# Minibinder replacements against translation initiation factor 6

Target, translation initiation factor 6 from Candidatus Woesearchaeota (possibly one domain): MPFPQTGVSQSNCALNNMKIAKLSFYGNPNIGLYAYATDRYCLVGRGVADRFISDIEKHLRVPVHRVNIAGTSLIGALVAGNSRCLLLPKIVFDDEIKELEAFGITCRVLNTDLTALGNNIVCNDRGAIISAEYSDDEKKAIEEALGVPAAKMKIGGVDVVGSSVAANQRAGLIHIGASGEEKREVEKMLGISLERTTVNFGNPYVSSGLILNSKGLIMGEPTTTIEVMQIQDAFTE

Starting binder, 80 residues: GFDEAFEQTYNNYKEAQKEFKEAVKKGSKGDLEKVLKKANAYIRNLKLLKQLFPGPDNDKAAEELIKDLEKLVKAIEDAL

The two are predicted to dock like this:
């Protein structure tokens, strides 16, 4: 499906290469908890039906693989990564790693008790923002695996920075409660511009409602028209 | 939501019980260690579910299965 027309001129539409769509997994609007996407692939939990796979492939323009991590479909909560590697929590099973490697995915296991990596890490190929709860040794391990510098932060007073920021290599969204200083620090570290917004009718944890890469963005079905406009604005530059 | 992810973990627990019994029957220390890792991971998964989907009914269900998994972990450790 081509980029939706919003009533603006063709010149404005030509500046936006990203496909945008809405989706819910069996009525569950927190689609970002069950998926993880890059510019090379998308992972989804094994229970996701074929029609959702086709929708994701169409909008994100990457192959979609059904997987479990530690026996669960909560992929987006459990993994983080960038183009250099996929970070896996220490609770991952050996056969799950082998399957991911068979898809051509470079994996690194992070030895940390903060096993919900996707909730606690947001990164791209320029930098990473990580939970203030990570130790300095864990920060160094993350930096080494991802090949980028990392900064420990809270955003809006919470440690789940991976839940609070959704980003690709060019732009992103941040928790509506982020301070101006917090927003600027994340923008500097990731080398992108951010917009404060909500998703799924007021949910400030923007990562939970989104699946995105540089080619497309899928959001949960309850996302309002105002929220859609704010999200589109963030990614049209 | 919670119900689908909880059911997945409950089914995983039931399969881990079977795997434990087979590992004991075979005398396989390697299989016992694999099941131990799975049982501990499922406990972590239930704790994550409580964080993602809070509520008194959800919390009670998750805690009851955690207790069952802790008994299984103990049984596996005793067999090792």
């Amino acid at each position: 499906m081509p980029f939706p027309q919003t009533g603006v001129s063709q010149s404005n539409c030509a500046l936006n290469n990203m496909k945008i769509a809405k989706l819910s997994f069996y009525g569950n609007p927190n689609i970002g908890l069950y998926a993880y996407a890059t510019d090379r692939y998308c992972l989804v939990g094994r229970g996701v039906a074929d029609r959702f796979i086709s929708d994701i492939e169409k909008h994100l323009r990457v192959p979609v693989h059904r997987v479990n991590i530690a026996g669960t479909s909560l992929i987006g909560a459990l993994v983080a990564g960038n183009s250099r590697c996929l970070l896996l929590p220490k609770i991952v099973f050996d056969d799950e790693i082998k399957e991911l490697e068979a898809f051509g995915i470079t994996c690194r296991v992070l030895n940390t008790d903060l096993t919900a990596l996707g909730n606690n890490i947001v990164c791209n190929d320029r930098g990473a923002i990580i939970s203030a709860e990570y130790s300095d040794d864990e920060k160094k391990a993350i930096e080494e695996a991802l090949g980028v510098p990392a900064a420990k932060m809270k955003i809006g007073g919470v440690d789940v920075v991976g839940s609070s920021v959704a980003a690709n290599q060019r732009a992103g969204l941040i928790h509506i409660g982020a301070s101006g200083e917090e927003k600027r620090e994340v923008e500097k570290m990731l080398g992108i511009s951010l917009e404060r917004t909500t998703v799924n009718f007021g949910n400030p944890y923007v990562s939970s409602g989104l699946i995105l890469n540089s080619k497309g963005l899928i959001m949960g079905e309850p996302t309002t028209t105002i929220e859609v406009m704010q999200i589109q604005d963030a990614f049209t530059e | 939501g919670f119900d689908e992810a909880f059911e997945q973990t409950y089914n995983n627990y039931k399969e881990a019980q079977k795997e434990f019994k087979e590992a004991v029957k075979k005398g396989s220390k390697g299989d016992l260690e694999k099941v131990l890792k799975k049982a501990n991971a499922y406990i972590r998964n239930l704790k994550l579910l409580k964080q993602l989907f809070p509520g008194p009914d959800n919390d009670k269900a998750a805690e009851e299965l955690i207790k069952d998994l802790e008994k299984l972990v103990k049984a596996i450790e005793d067999a090792l």

The binder's second helix lies across a largely nonpolar target surface formed by Leu33, Leu74, Leu78, Ile91 and Phe93. Its first helix hydrogen-bonds to the target loop around Gly71 and Ser73. All structures and binding outcomes here are computed, not measured. Each candidate is made from and compared with the incumbent, the best design so far.

## 1. Asn45→Asp

In this binder, Asn45→Asp sharply reduces predicted binding. Asn45, in the second helix, hydrogen-bonds to the target's Ala70 backbone and rests against Thr72. The candidate has no reliable pose. Aspartate is similar in shape, so burying its charge may be the problem.

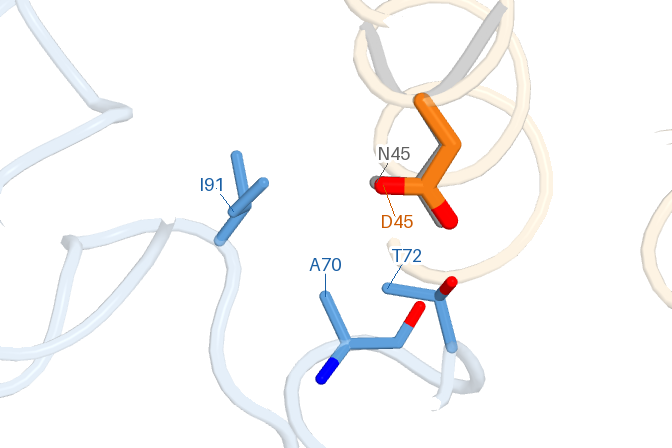
Asn45→Asp overlaid on the incumbent's pose near Ala70, Thr72 and Ile91, with the old side chain gray, the new one orange and target residues blue. Here and below, any dashes link polar atoms that lie close in one sampled model; the discussion ignores those that don't recur across predictions.

## 2. Arg44→Glu/Leu48→Tyr

With Arg44→Glu/Leu48→Tyr, modelled affinity falls steeply. Binder Arg44 lies against target Ile91 and bonds to the Asp113 backbone, while Leu48 covers target Leu74 and Leu78. The candidate's placement is uncertain; charge reversal, crowding by the ring, or both could be responsible.

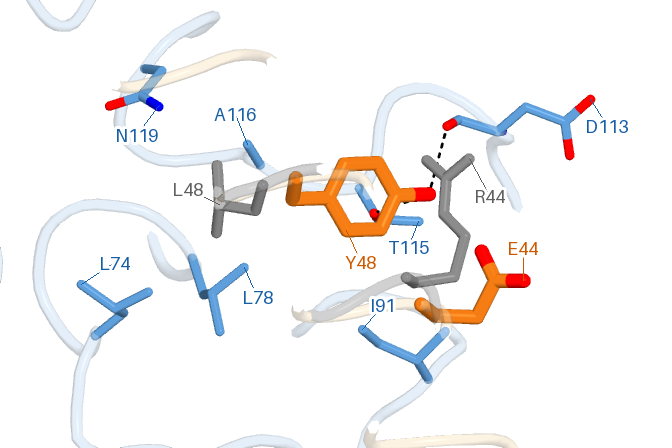
Arg44→Glu/Leu48→Tyr near target Leu74, Leu78, Ile91 and Asp113.

## 3. Asp57→Glu

Asp57→Glu versus the incumbent: about equivalent in prediction. Neither acid makes lasting target contact from this third-helix position, so the extra length probably matters little.

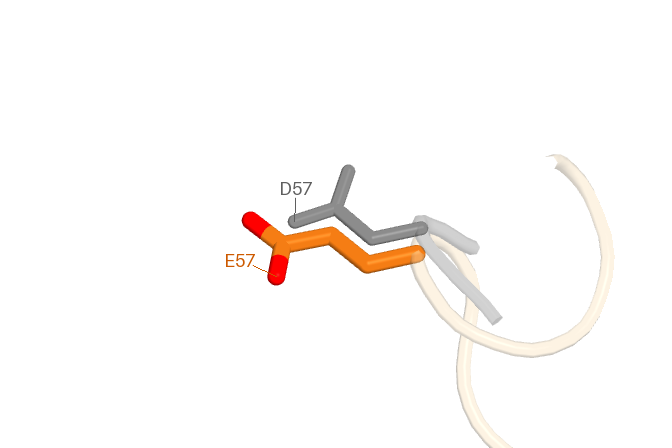
Asp57→Glu, with no target residue near enough to draw.

## 4. Ala41→Met/Arg44→Asn

Ala41→Met/Arg44→Asn greatly reduces predicted binding. The binder's small Ala41 sits against target Phe93, where methionine may not fit, and asparagine has less reach than Arg44 toward target Ile91. No dependable pose emerges, and the two effects cannot be separated.

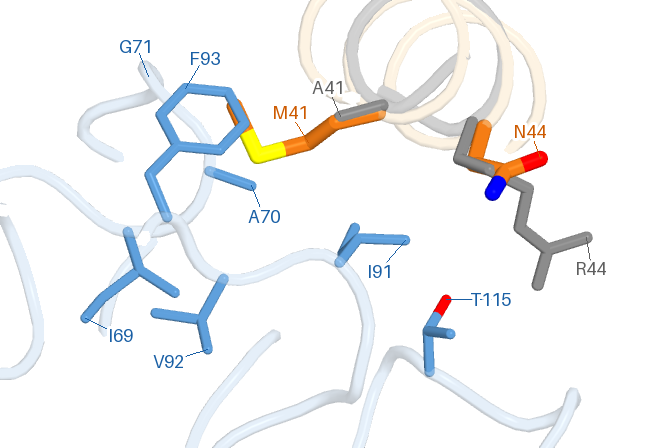
Ala41→Met/Arg44→Asn overlaid on the incumbent's pose near target Ala70, Ile91 and Phe93.

## 5. Lys37→His/Arg44→Ile

When the binder takes Lys37→His/Arg44→Ile, its computed affinity rises. His37, in the second helix, keeps lysine's hydrogen bond to the target's Val92 backbone and adds packing against Ile91 and Phe93. Ile44 gives up the Asp113 backbone bond but stays on Ile91, which binder Ala41 now also touches.

Fuller coverage of this nonpolar patch may explain the gain, though neither replacement can be credited alone. The pair becomes the incumbent.

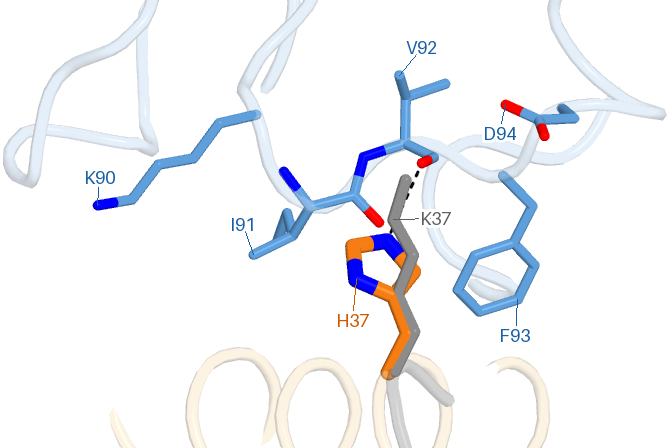
Lys37→His beside target Ile91, Val92 and Phe93.

## 6. Lys25→Arg

Lys25→Arg versus the incumbent: predicted to be comparable. Both side chains stay clear of the target at this first-helix position. Binder Gln8 picks up a bond to the target's Gly71 backbone, without evident benefit, and the incumbent stands.

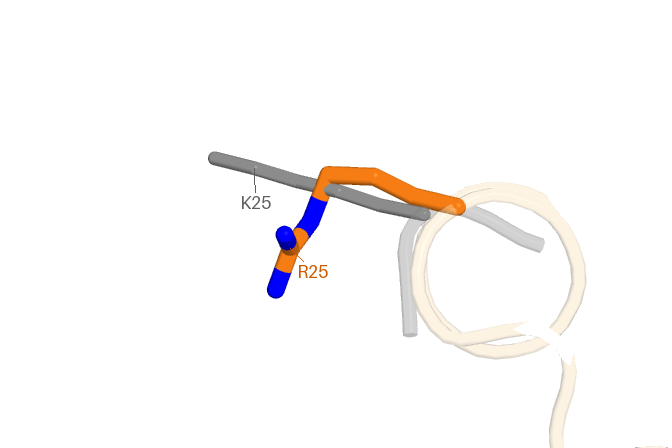
Lys25→Arg, with no target residue close enough to show.

## 7. Gln8→Asn/Phe53→Met

In this binder, Gln8→Asn/Phe53→Met severely reduces expected binding. From the first helix, Gln8 hydrogen-bonds to target Asn68 and Ser73 and lies against Thr72. Phe53, in a binder loop, only grazes target Leu33 and Tyr34. Asparagine may be too short for those bonds, but the pose is unreliable and methionine could contribute.

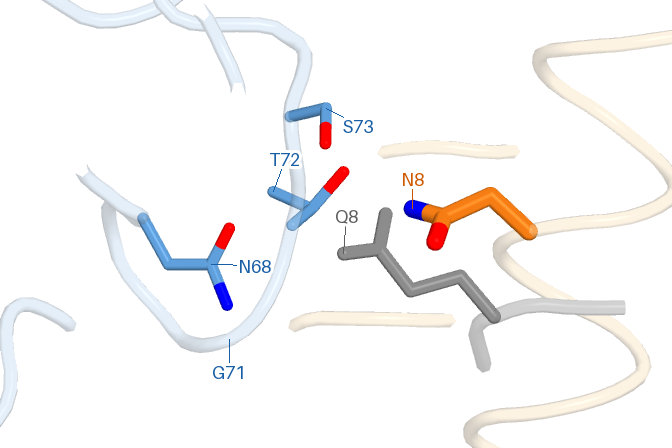
Gln8→Asn near target Asn68, Thr72 and Ser73.

## 8. Glu4→Asp/His37→Leu

With Glu4→Asp/His37→Leu, predicted affinity drops far below the incumbent's, and no convincing pose is found. Binder Glu4 merely brushes target Tyr26, whereas His37 both packs and bonds to the target's Val92 backbone. Leucine's side chain cannot hydrogen-bond, making it the likelier cause, although the pairing leaves this open.

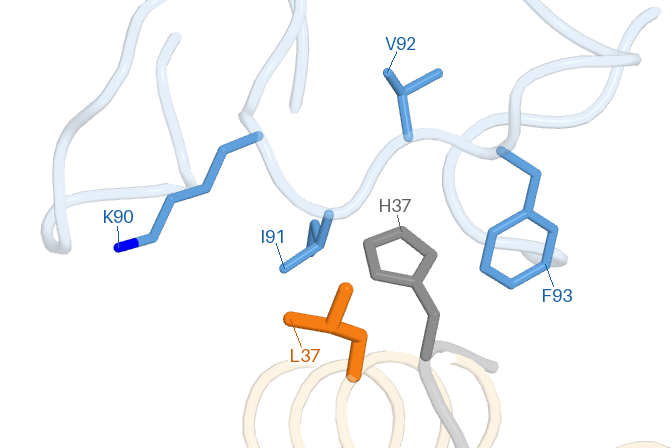
His37→Leu near target Ile91, Val92 and Phe93.

## 9. Asn12→Ala/Ala41→Gly

Asn12→Ala/Ala41→Gly versus the incumbent: much weaker in the model, with no settled pose. The binder loses the amide that bonds to the target's Gly71 backbone and the methyl that meets Ile91 and Phe93. Glycine may also loosen the second helix. Either replacement could account for the loss.

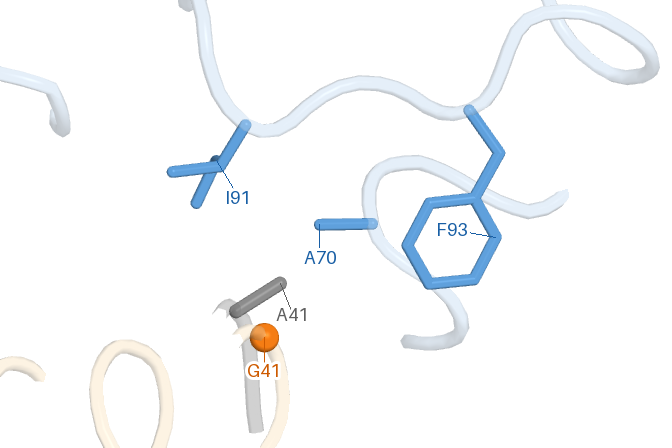
Ala41→Gly beside target Ala70, Ile91 and Phe93.

## 10. Glu15→Ser

Glu15→Ser leaves predicted binding essentially unaltered. Neither residue engages the target steadily from the first helix, so this charge appears dispensable. The incumbent stays.

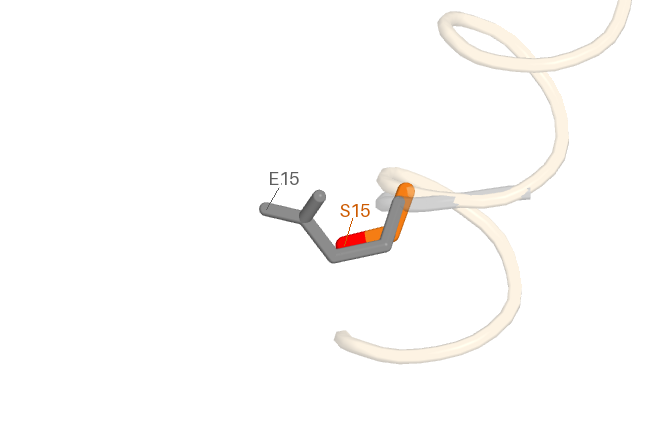
Glu15→Ser, with no target residue within drawing range.

## 11. His37→Ile

The binder is modified through His37→Ile, and its modelled affinity falls sharply, leaving the pose uncertain. Here position 37 changes alone. Histidine and the original lysine both bond to the target's Val92 backbone, while isoleucine and leucine side chains cannot. This suggests that the position needs a polar group despite its nonpolar neighbours.

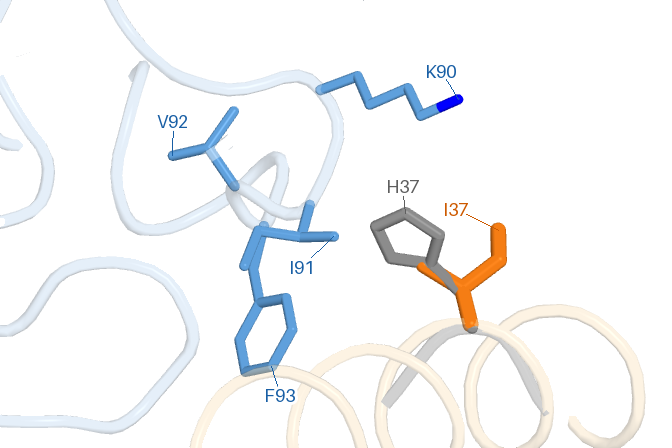
His37→Ile overlaid on the incumbent's pose near target Ile91, Val92 and Phe93.

## 12. Gln8→Glu

Gln8→Glu versus the incumbent: stronger in prediction. Like glutamine, binder Glu8 rests on target Thr72 and bonds to the side chain and backbone of Ser73. In this model it trades the Asn68 bond for one to Thr72 and also packs against Ser73. A carboxylate with the same reach plausibly suits the loop's hydroxyl and backbone donors better. This candidate becomes the incumbent.

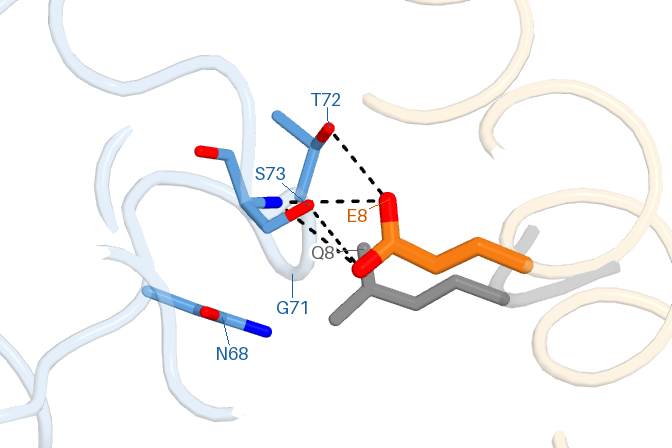
Gln8→Glu beside target Asn68, Thr72 and Ser73.

## 13. Leu52→Phe

In this binder, Leu52→Phe reduces computed binding. Leu52, late in the second helix, touches target Leu33; phenylalanine also reaches Leu74, Ala77 and Asn119. The broader contact does not explain the decline, though the rigid ring may fit awkwardly.

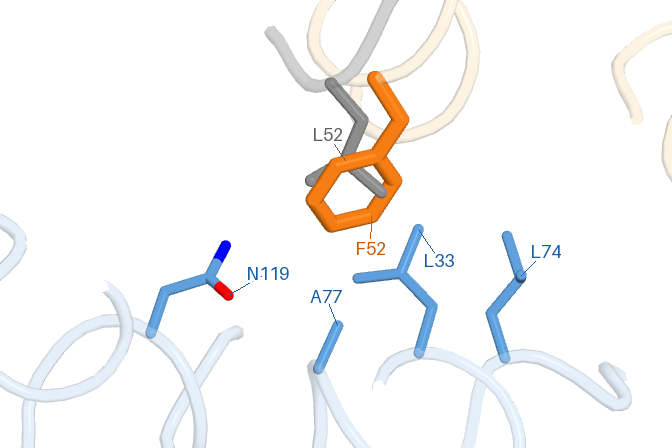
Leu52→Phe among target Leu33, Leu74, Ala77 and Asn119.

## 14. Glu7→Arg/Tyr42→His

Under Glu7→Arg/Tyr42→His, expected affinity falls a long way. Binder position 7 has no lasting target contact either way, and His42 lies against target Phe93 as tyrosine does. The contacts therefore offer no explanation; the smaller ring and the charge reversal are both possible causes.

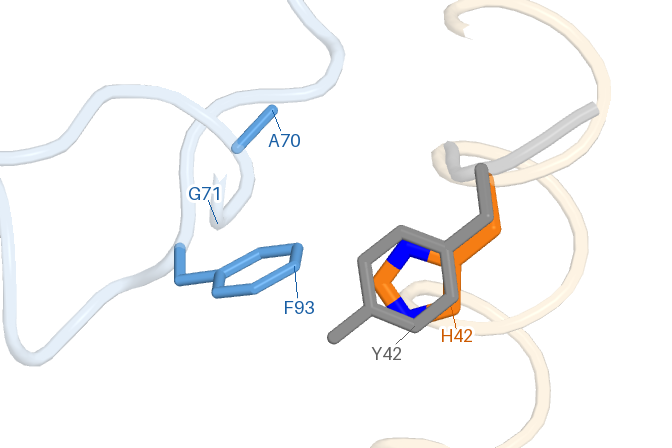
Tyr42→His near target Ala70, Gly71 and Phe93.

## 15. Asn45→Val

Asn45→Val versus the incumbent: roughly equivalent in the model. Valine keeps the contact with target Thr72 but loses the Ala70 backbone bond. Elsewhere, binder Leu49 gains packing on target Leu74, and His37 loses a bond to the Ile91 backbone. The Ala70 bond thus seems expendable, which points to charge as aspartate's problem. Asn45 is retained.

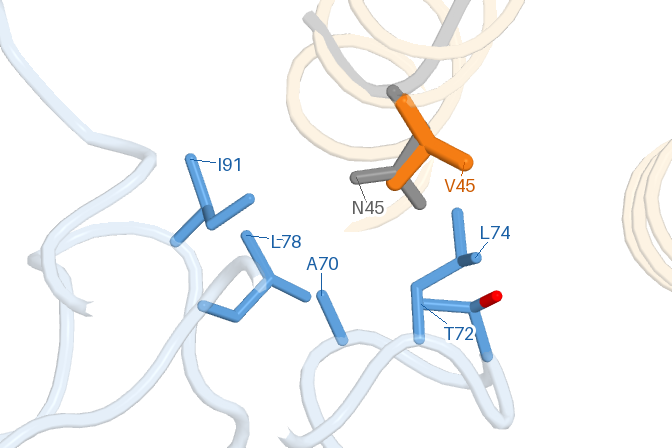
Asn45→Val near target Ala70, Thr72 and Leu74.

## 16. Glu7→Gln/Leu48→Gln

Glu7→Gln/Leu48→Gln strongly reduces predicted binding, and the candidate cannot be placed reliably. Binder Leu48 rests against target Leu78, a poor setting for a polar amide. Glu7 has no steady target contact, but both candidates that remove its charge fare badly, so it cannot be ruled out.

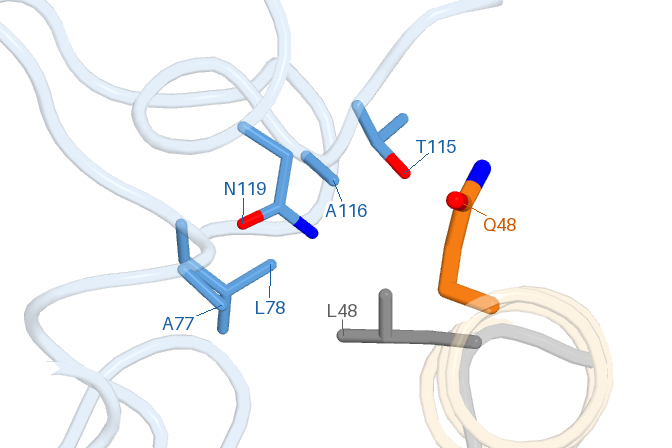
Leu48→Gln near target Leu78, Ala116 and Asn119.

## 17. Glu4→Arg

With Glu4→Arg, near the start of the first helix, modelled affinity falls heavily. Arginine packs against target Tyr26, which glutamate only skims, and binder Leu49 gains contact with target Leu74. These added contacts do not account for the loss.

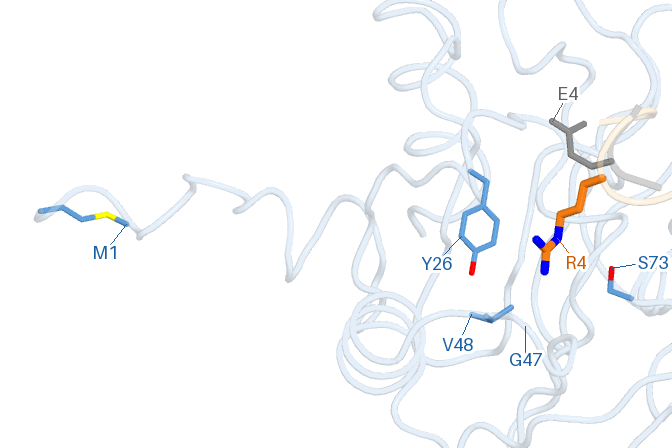
Glu4→Arg near target Tyr26 and Ser73.

## 18. Ala5→Asp

Ala5→Asp versus the incumbent: predicted to be stronger. Binder Ala5, in the first helix, scarcely reaches target Leu74. Aspartate packs against Leu74 and Tyr34 and hydrogen-bonds to Tyr34, whose hydroxyl is a natural partner for a carboxylate. That added anchor probably explains the gain, and the replacement is kept.

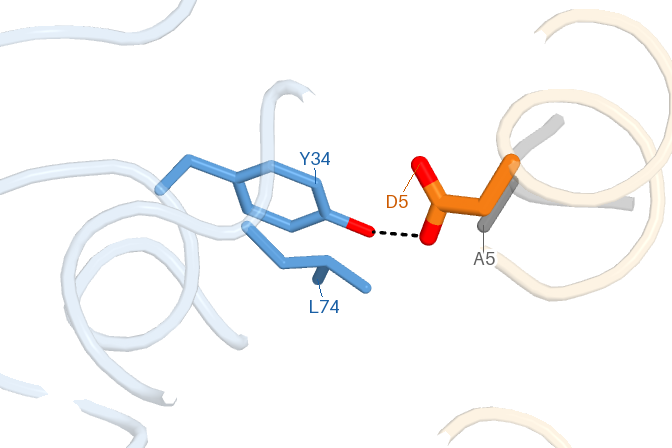
Ala5→Asp beside target Tyr34 and Leu74.

## The resulting design

The best design overall carries Ala5→Asp/Gln8→Glu/Lys37→His/Arg44→Ile. It is predicted to bind far better than the starting binder, and its modelled interface is confident.

Final sequence: GFDEDFEETYNNYKEAQKEFKEAVKKGSKGDLEKVLHKANAYIINLKLLKQLFPGPDNDKAAEELIKDLEKLVKAIEDAL

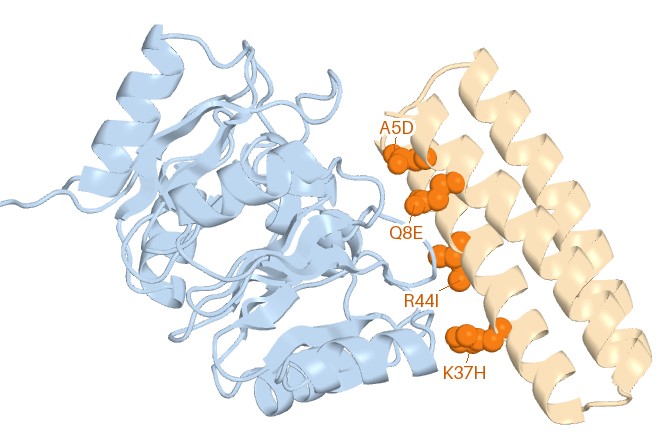
The whole final complex, with the target pale blue, the binder pale orange and side chains that differ from the start as orange spheres.

## What the target favors

On the binder's first helix, the predictions favor acids facing target hydroxyls: Asp5 at Tyr34, and Glu8 at Thr72 and Ser73, with Asn68 also bonded in the final model. Asn12 supplies an amide for the target's Gly71 backbone.

On the second helix, they favor His37, which combines packing with bonds to the target's Ile91 and Val92 backbone. Binder Lys38, a small Ala41, an aromatic Tyr42 and a nonpolar Ile44 complete the cover over target Ile91 and Phe93. Position 45 accepts neutral asparagine or valine, and leucines at 48 and 52 meet the target's Leu78, Leu33 and Leu74.

The predictions disfavor arginine at binder position 4, isoleucine at 37, aspartate at 45 and phenylalanine at 52. Paired replacements suggest, less firmly, avoiding a shorter residue at 8, a change of size at 41, or a polar or bulky residue at 48. The replacements tried away from the interface at 15, 25 and 57 make little predicted difference.